# Mutational analysis of a minibinder against TerB

Target, the tellurite resistance protein TerB from Rhizobium sp. RU36D (possibly a single domain of it): MLAIVRDEAAILASVSRSDGIMKPVETSAMLDYLLWRIERHGIYPTDDEAENIRRYLERLRPGPDAIDRAVRNLGNLDHRTLARMFGACVAVMDADGVRRREERNLINSLAVELTGVSLF

Starting design, a 69-residue minibinder: NKMTNEEVKEEVKKMFKELKEKGLSPKEIYKTLKKYFSKKGTPDWIVYLYLIVAIAGDKINPEDFDIFD

This is the structural model for those sequences.
């Protein structure tokens, strides 16, 4: 089930870590989106499986190659699914009530690359 | 005659705030925006994108994303 969302997890983790430490509220925002994506594939994670995904996210440190691969693969997603992912990116950025320039710029750059449209 | 993406972005943000203040749900807001922007020639996915971003920025629960159809 992690293979389904590997690329999206890499994108979300890179947003969360762009300003330093991944906060629990950011992890929860990422998990909510990823569980939604998994469930749309007809897979319904148990509570233990969801917790394993949370622990995966907390340890995830995507490198440039993982990000490049994610961007290539996510270009194949439909625009509505991409919009949902960018909604999750914004939720991660806003999770602590402070919108940071580094996160905003990264999300915007990804949106232009994946959709051709700037968010901010 | 066709709105630029920047003009669409600003109009979606404005309309989202107005319709939310009137008590409309995210689903009702999307239906209203869809009707409005279809007359303007804006692709539906761009309207959807800017609405999703506005909803997320207002800290609405991601579960509401499933009600946009």

Binder helix 3 lay against a target helix bearing H79, R80, A83, R84, G87 and V90, and against the target's largely hydrophobic tail, T115 to F120. Target R80 formed a hydrogen bond with binder Y30, and target R84 a salt bridge with D66 in the binder's C-terminal loop.

All structures and outcomes were computed, not measured in an assay. Each candidate carried mutations in the binder and was compared with the baseline, the best design up to that point.

## K9Q

K9Q, in helix 1, left predicted binding unchanged. The lysine had grazed target L119 and F120, whereas glutamine hydrogen-bonded to the L119 backbone. The added bond brought no evident gain, and the mutation was not kept.

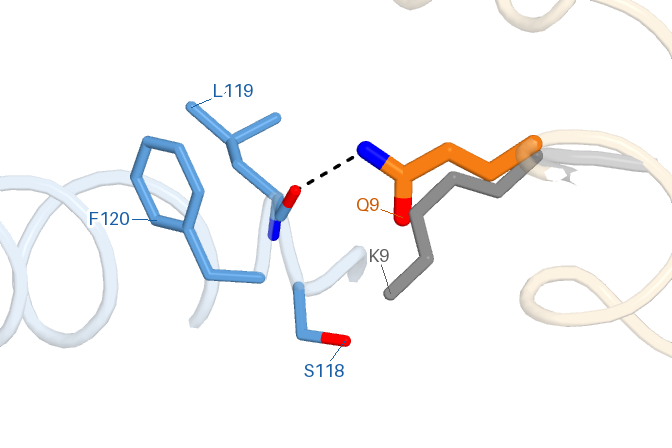
K9Q near target S118, L119 and F120, with the old side chain in gray, the new one in orange and target residues in blue. In every panel, a dashed line is a polar contact in that particular model; only those that persist from model to model count as bonds in the text.

## V53I, G57D and D66V

Together, V53I, G57D and D66V were predicted to be tolerated, and the baseline stood. In helix 3, the larger I53 reached target F86 as well as L119, while D57 paired with target R99 but approached the like-charged D94. V66 gave up the loop's salt bridge to target R84. Gains and losses may have cancelled.

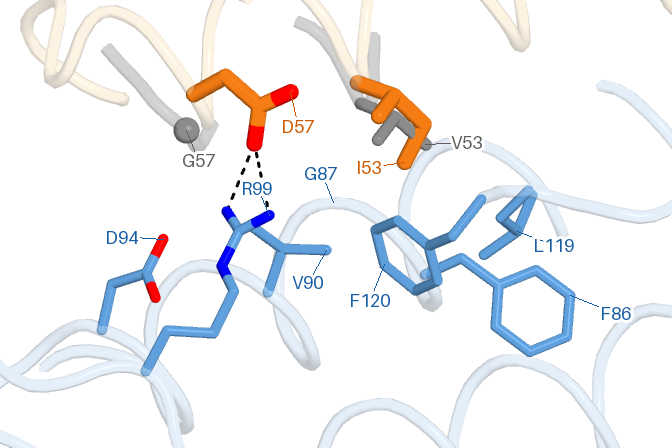
V53I and G57D with target F86, D94, R99 and L119.

## K9F and F65Q

Predicted binding was reduced by K9F with F65Q, which were dropped. F9 packed on target L119, and loop residue 65 went from brushing target G87 to resting on R84. Binder L49 and Y50 both lost target V117, although Y50 gained L119. A poorer fit along the tail may have been responsible.

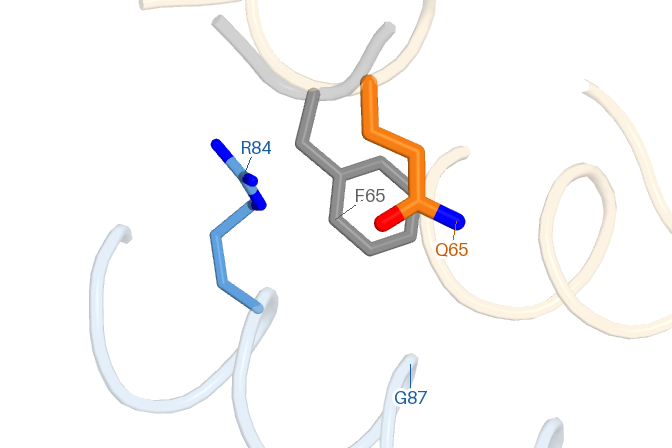
F65Q with target R84 and G87.

## I52Y and D69V

The combination of I52Y and D69V was expected to hurt and was rejected. Tyrosine met the same target residues as isoleucine, A83 and R84, and neither residue at the binder's last position held a steady contact. Binder F68 gained target W36 and R80. The contacts did not explain the decline, though an aromatic ring may fit poorly between the two helices.

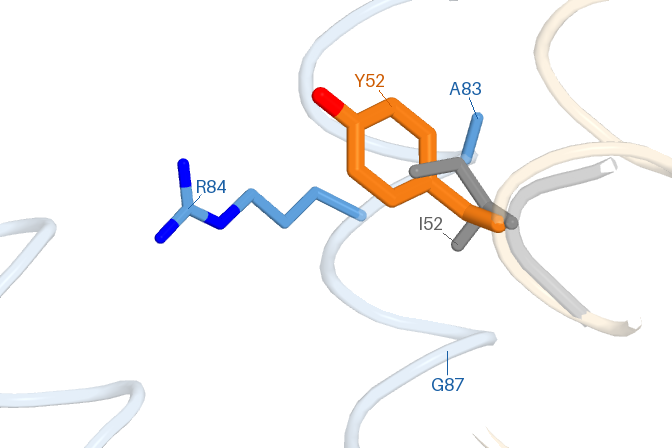
I52Y with target A83, R84 and G87.

## P62A and D69E

P62A with D69E was predicted to be neutral, so neither was adopted. Alanine lost the proline's marginal contact with target R84, and the longer glutamate just reached target R80. Both loop changes involved only faint contacts.

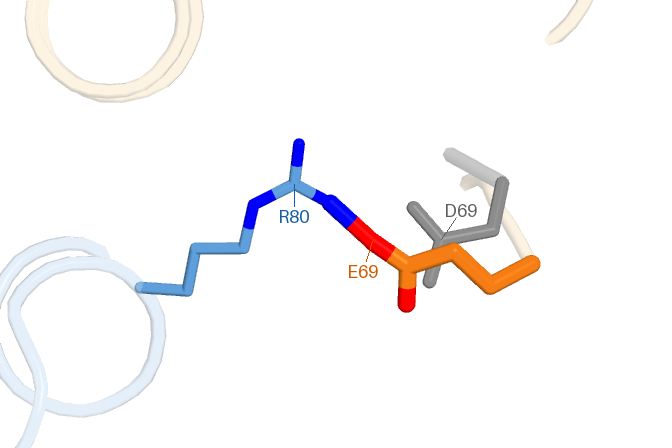
D69E with target R80.

## W45K

W45K, near the start of helix 3, was predicted to be advantageous and became the baseline. Tryptophan had covered target H79, T115 and V117, while lysine retained only H79. Around it, binder L49 moved from target V117 to T115, N5 gained V117, and Y50 gained L119. Removing the bulky ring plausibly let the binder settle more closely against the target's tail.

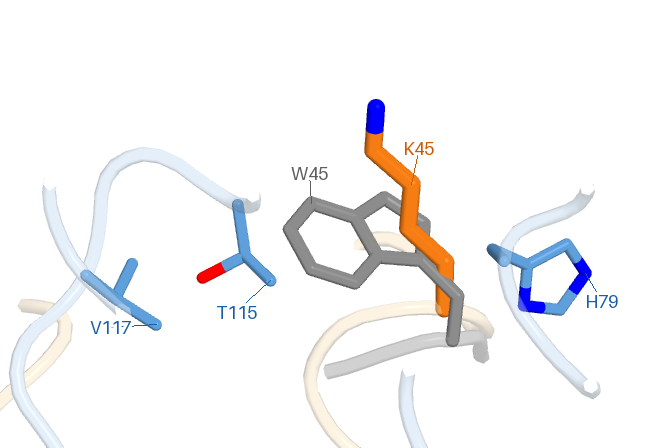
W45K with target H79, T115 and V117.

## A56N and F65W

A56N and F65W together sharply reduced predicted binding and were discarded. Asparagine occupied the alanine's place against target G87 and V90, a surface better suited to a small nonpolar group. W65 lost the contact that phenylalanine made with target R84 in this baseline, and binder Y50 lost target V117. Either mutation could have caused the decline.

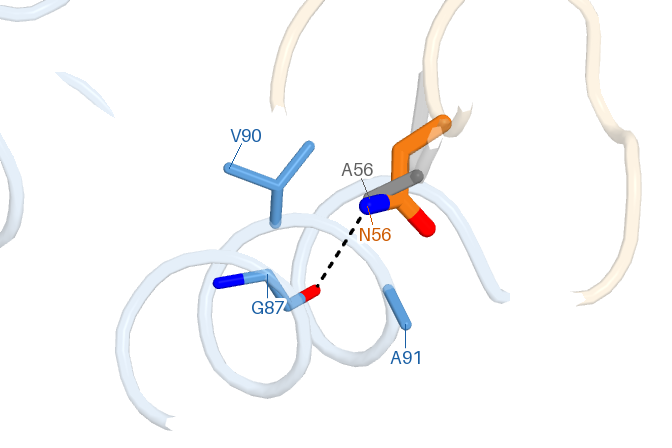
A56N with target G87, V90 and A91.

## I46V, Y50F and F65H

Predicted binding was unchanged by I46V, Y50F and F65H, and the baseline was retained. The shorter V46 kept only a light contact with target V117. F50 still packed on target V117 and L119 but, lacking a hydroxyl, lost the hydrogen bond to the S118 backbone. Residue 65 exchanged packing on target R84 for a backbone hydrogen bond. The Y50 hydroxyl appeared dispensable in this combination.

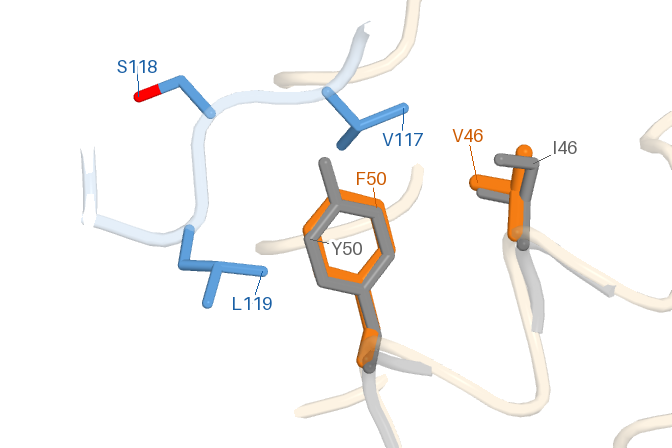
Y50F and I46V with target V117, S118 and L119.

## F65L and I67T

The loop mutations F65L and I67T were expected to help, and both were carried forward. Leucine left the phenylalanine's position on target R84 and only skimmed R80, while residue 67 had no stable contact before or after. Binder D66 gained packing on target W36. Direct contacts explained little, and the benefit may have come from a change in the loop's shape.

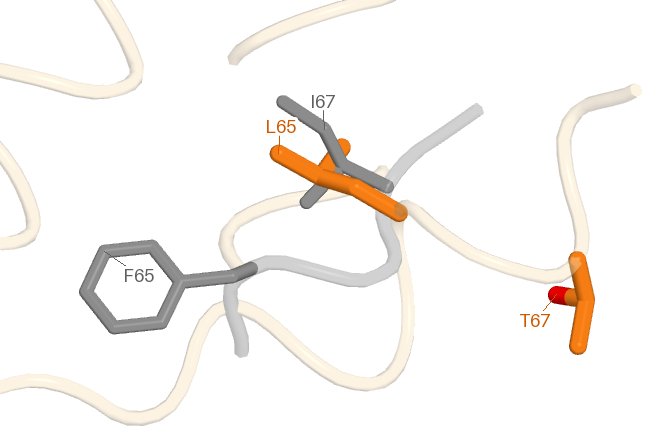
F65L and I67T, with the old binder laid onto the new pose and no target residue close enough to be drawn.

## D44S, K45Y and G57N

D44S, K45Y and G57N were jointly predicted to be severely damaging and were not kept. S44 lost the aspartate's slight contacts with target H79 and R80, Y45 packed on H79 as lysine had, and N57 hydrogen-bonded to target R99. The binder shifted: V53 reached target F120, but Y30 and Y48 both lost R80. Removing an acid near that arginine or restoring a ring at position 45 may have displaced it.

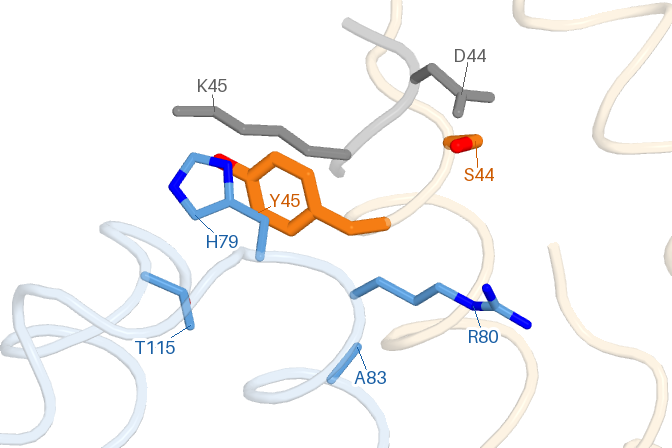
K45Y and D44S with target H79, R80, A83 and T115.

## K9R, P62I and E63L

Predicted binding improved with K9R, P62I and E63L, which formed the next baseline. Where lysine had only grazed the target's tail, R9 packed on L119 and F120 and hydrogen-bonded to the F120 backbone. I62 kept the proline's packing on target R84, added a backbone hydrogen bond to it and reached G87. L63 lay against target D32, Y33 and W36, where glutamate had made no steady contact.

Binder Y48 also gained a hydrogen bond to target R84, while D66 lost both R84 and W36. Added nonpolar packing at both ends of the site probably outweighed the lost salt bridge, though no single mutation could be credited.

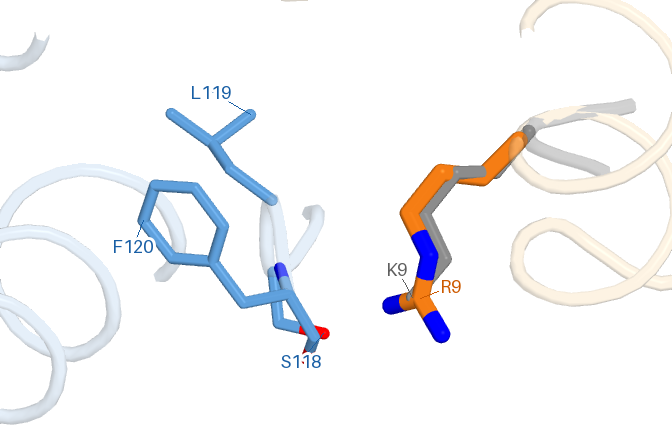
K9R with target S118, L119 and F120.

## Y48E, A56R and L63I

The set Y48E, A56R and L63I was expected to hurt badly and was rejected. No reliable binding pose emerged, so new contacts could not be assigned. The mutations removed a tyrosine that had engaged target R80, A83 and R84, put a long charged chain where alanine had met target G87 and V90, and reshaped the residue facing target Y33 and W36. Any of these could have disrupted the fit.

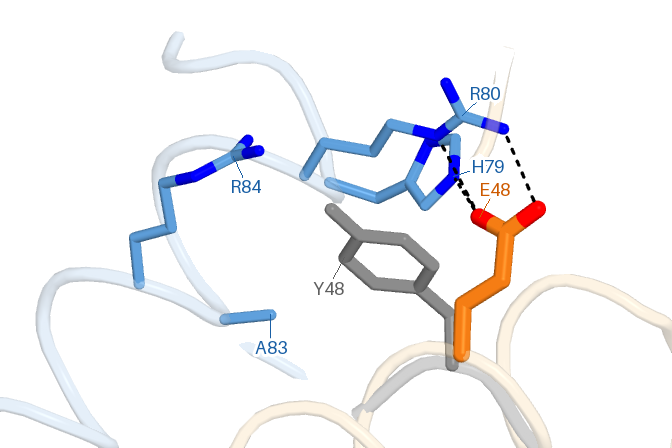
Y48E with target H79, R80, A83 and R84.

## I62W

I62W alone reduced predicted binding, and isoleucine was retained. Tryptophan added target Y33 and A88 to the existing packing on R84 and G87 but lost the backbone hydrogen bond to R84. Binder L65 now made such a bond, and D66 paired with target R40. The large ring may have forced a less favorable loop arrangement despite its wider reach.

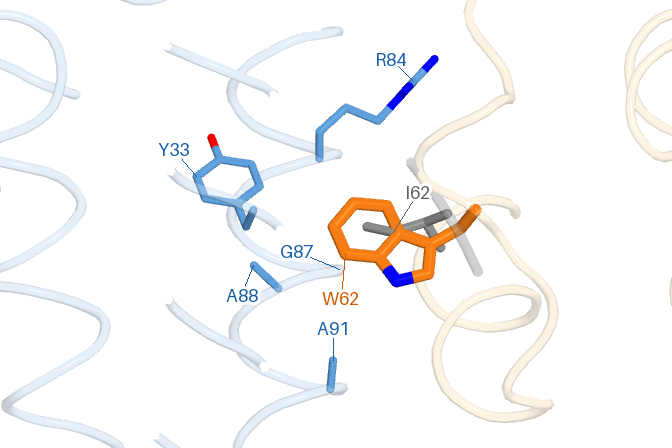
I62W with target Y33, R84, G87 and A88.

## K45W and I52M

K45W with I52M was predicted to be damaging, leaving the baseline in place. Tryptophan again covered target H79, T115 and V117, and binder L49 lost T115. Methionine met target A83 and R84 as isoleucine had. The result agreed with the earlier benefit of removing W45, although I52M may have contributed.

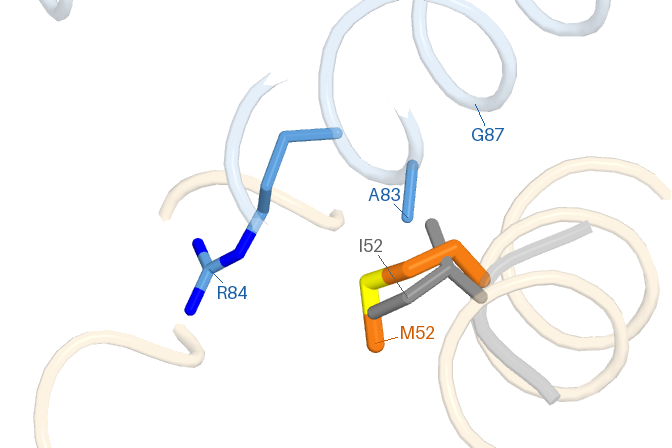
I52M with target A83, R84 and G87.

## R9E and D69Y

Predicted binding fell steeply with R9E and D69Y, and both were discarded. The complex could not be modelled with confidence. R9 had engaged target L119 and F120, and D69 formed a salt bridge with target R80 in this baseline. Glutamate might be repelled by the terminal carboxylate of F120, but the two mutations were not separated.

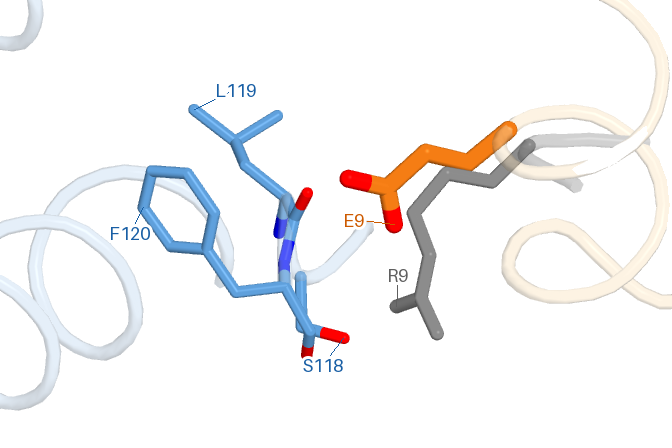
R9E with target S118, L119 and F120, the variant being laid onto the earlier design's pose.

## D69W

D69W was predicted to be tolerated and was not adopted. Tryptophan replaced the salt bridge to target R80 with glancing contacts on R80 and R84. Binder D66 gained a backbone hydrogen bond to target R84, and T67 a hydrogen bond to R40, perhaps compensating. Tolerance of a ring here suggested, without proving, that R9E drove the preceding loss.

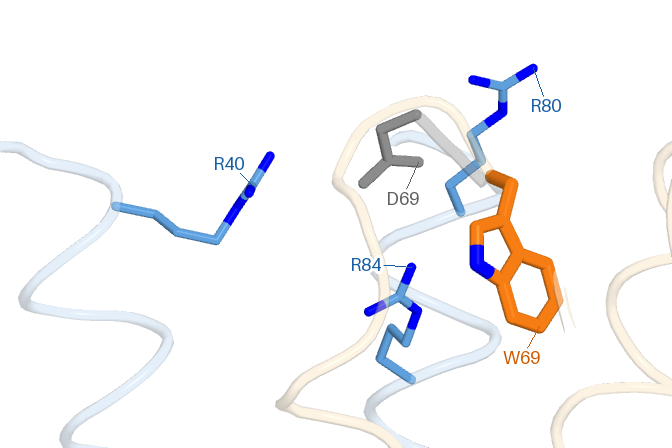
D69W with target R40, R80 and R84.

## Final design

The best design combined K9R, W45K, P62I, E63L, F65L and I67T. Its modelled interface was confident, and its predicted binding was far better than at the start.

Final sequence: NKMTNEEVREEVKKMFKELKEKGLSPKEIYKTLKKYFSKKGTPDKIVYLYLIVAIAGDKINILDLDTFD

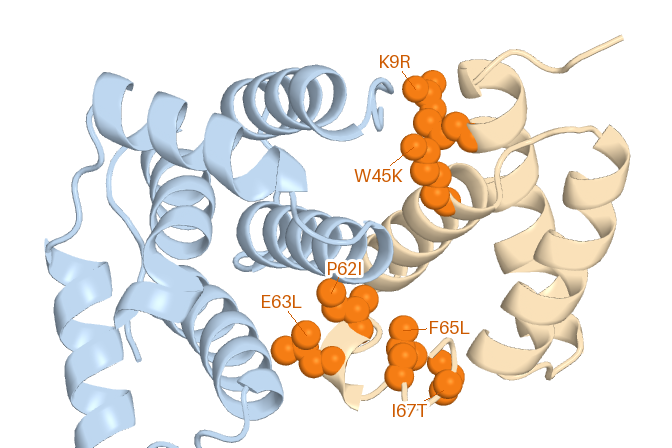
The final complex, with the target in pale blue, the binder in pale orange and side chains that differ from the start as orange spheres.

## What the predictions favored

The predictions favored a largely nonpolar helix 3 as the core of the interface. Binder Y48 and I52 covered the region around target A83 and R84, and the small A56 faced target G87 and V90. Binder I46, L49, Y50 and V53 held the target's tail, with a ring at position 50 apparently mattering more than its hydroxyl. Position 45 did better with a flexible lysine than with tryptophan.

At the edges, the favored design placed arginine at position 9 against target L119 and F120, and medium-sized aliphatic residues at 62 and 63 against target R84, G87, Y33 and W36. It also carried L65 and T67, whose role remained unclear. The salt bridges from binder positions 66 and 69 appeared replaceable.

The clearest residues to avoid were tryptophans at 45 and 62, each tested alone. Larger polar residues at 56, tyrosine or methionine at 52, and glutamate at 9 or 48 were also suspect, but occurred only alongside other mutations. Across the candidates, a side chain that touched more of the target did not reliably improve predicted binding.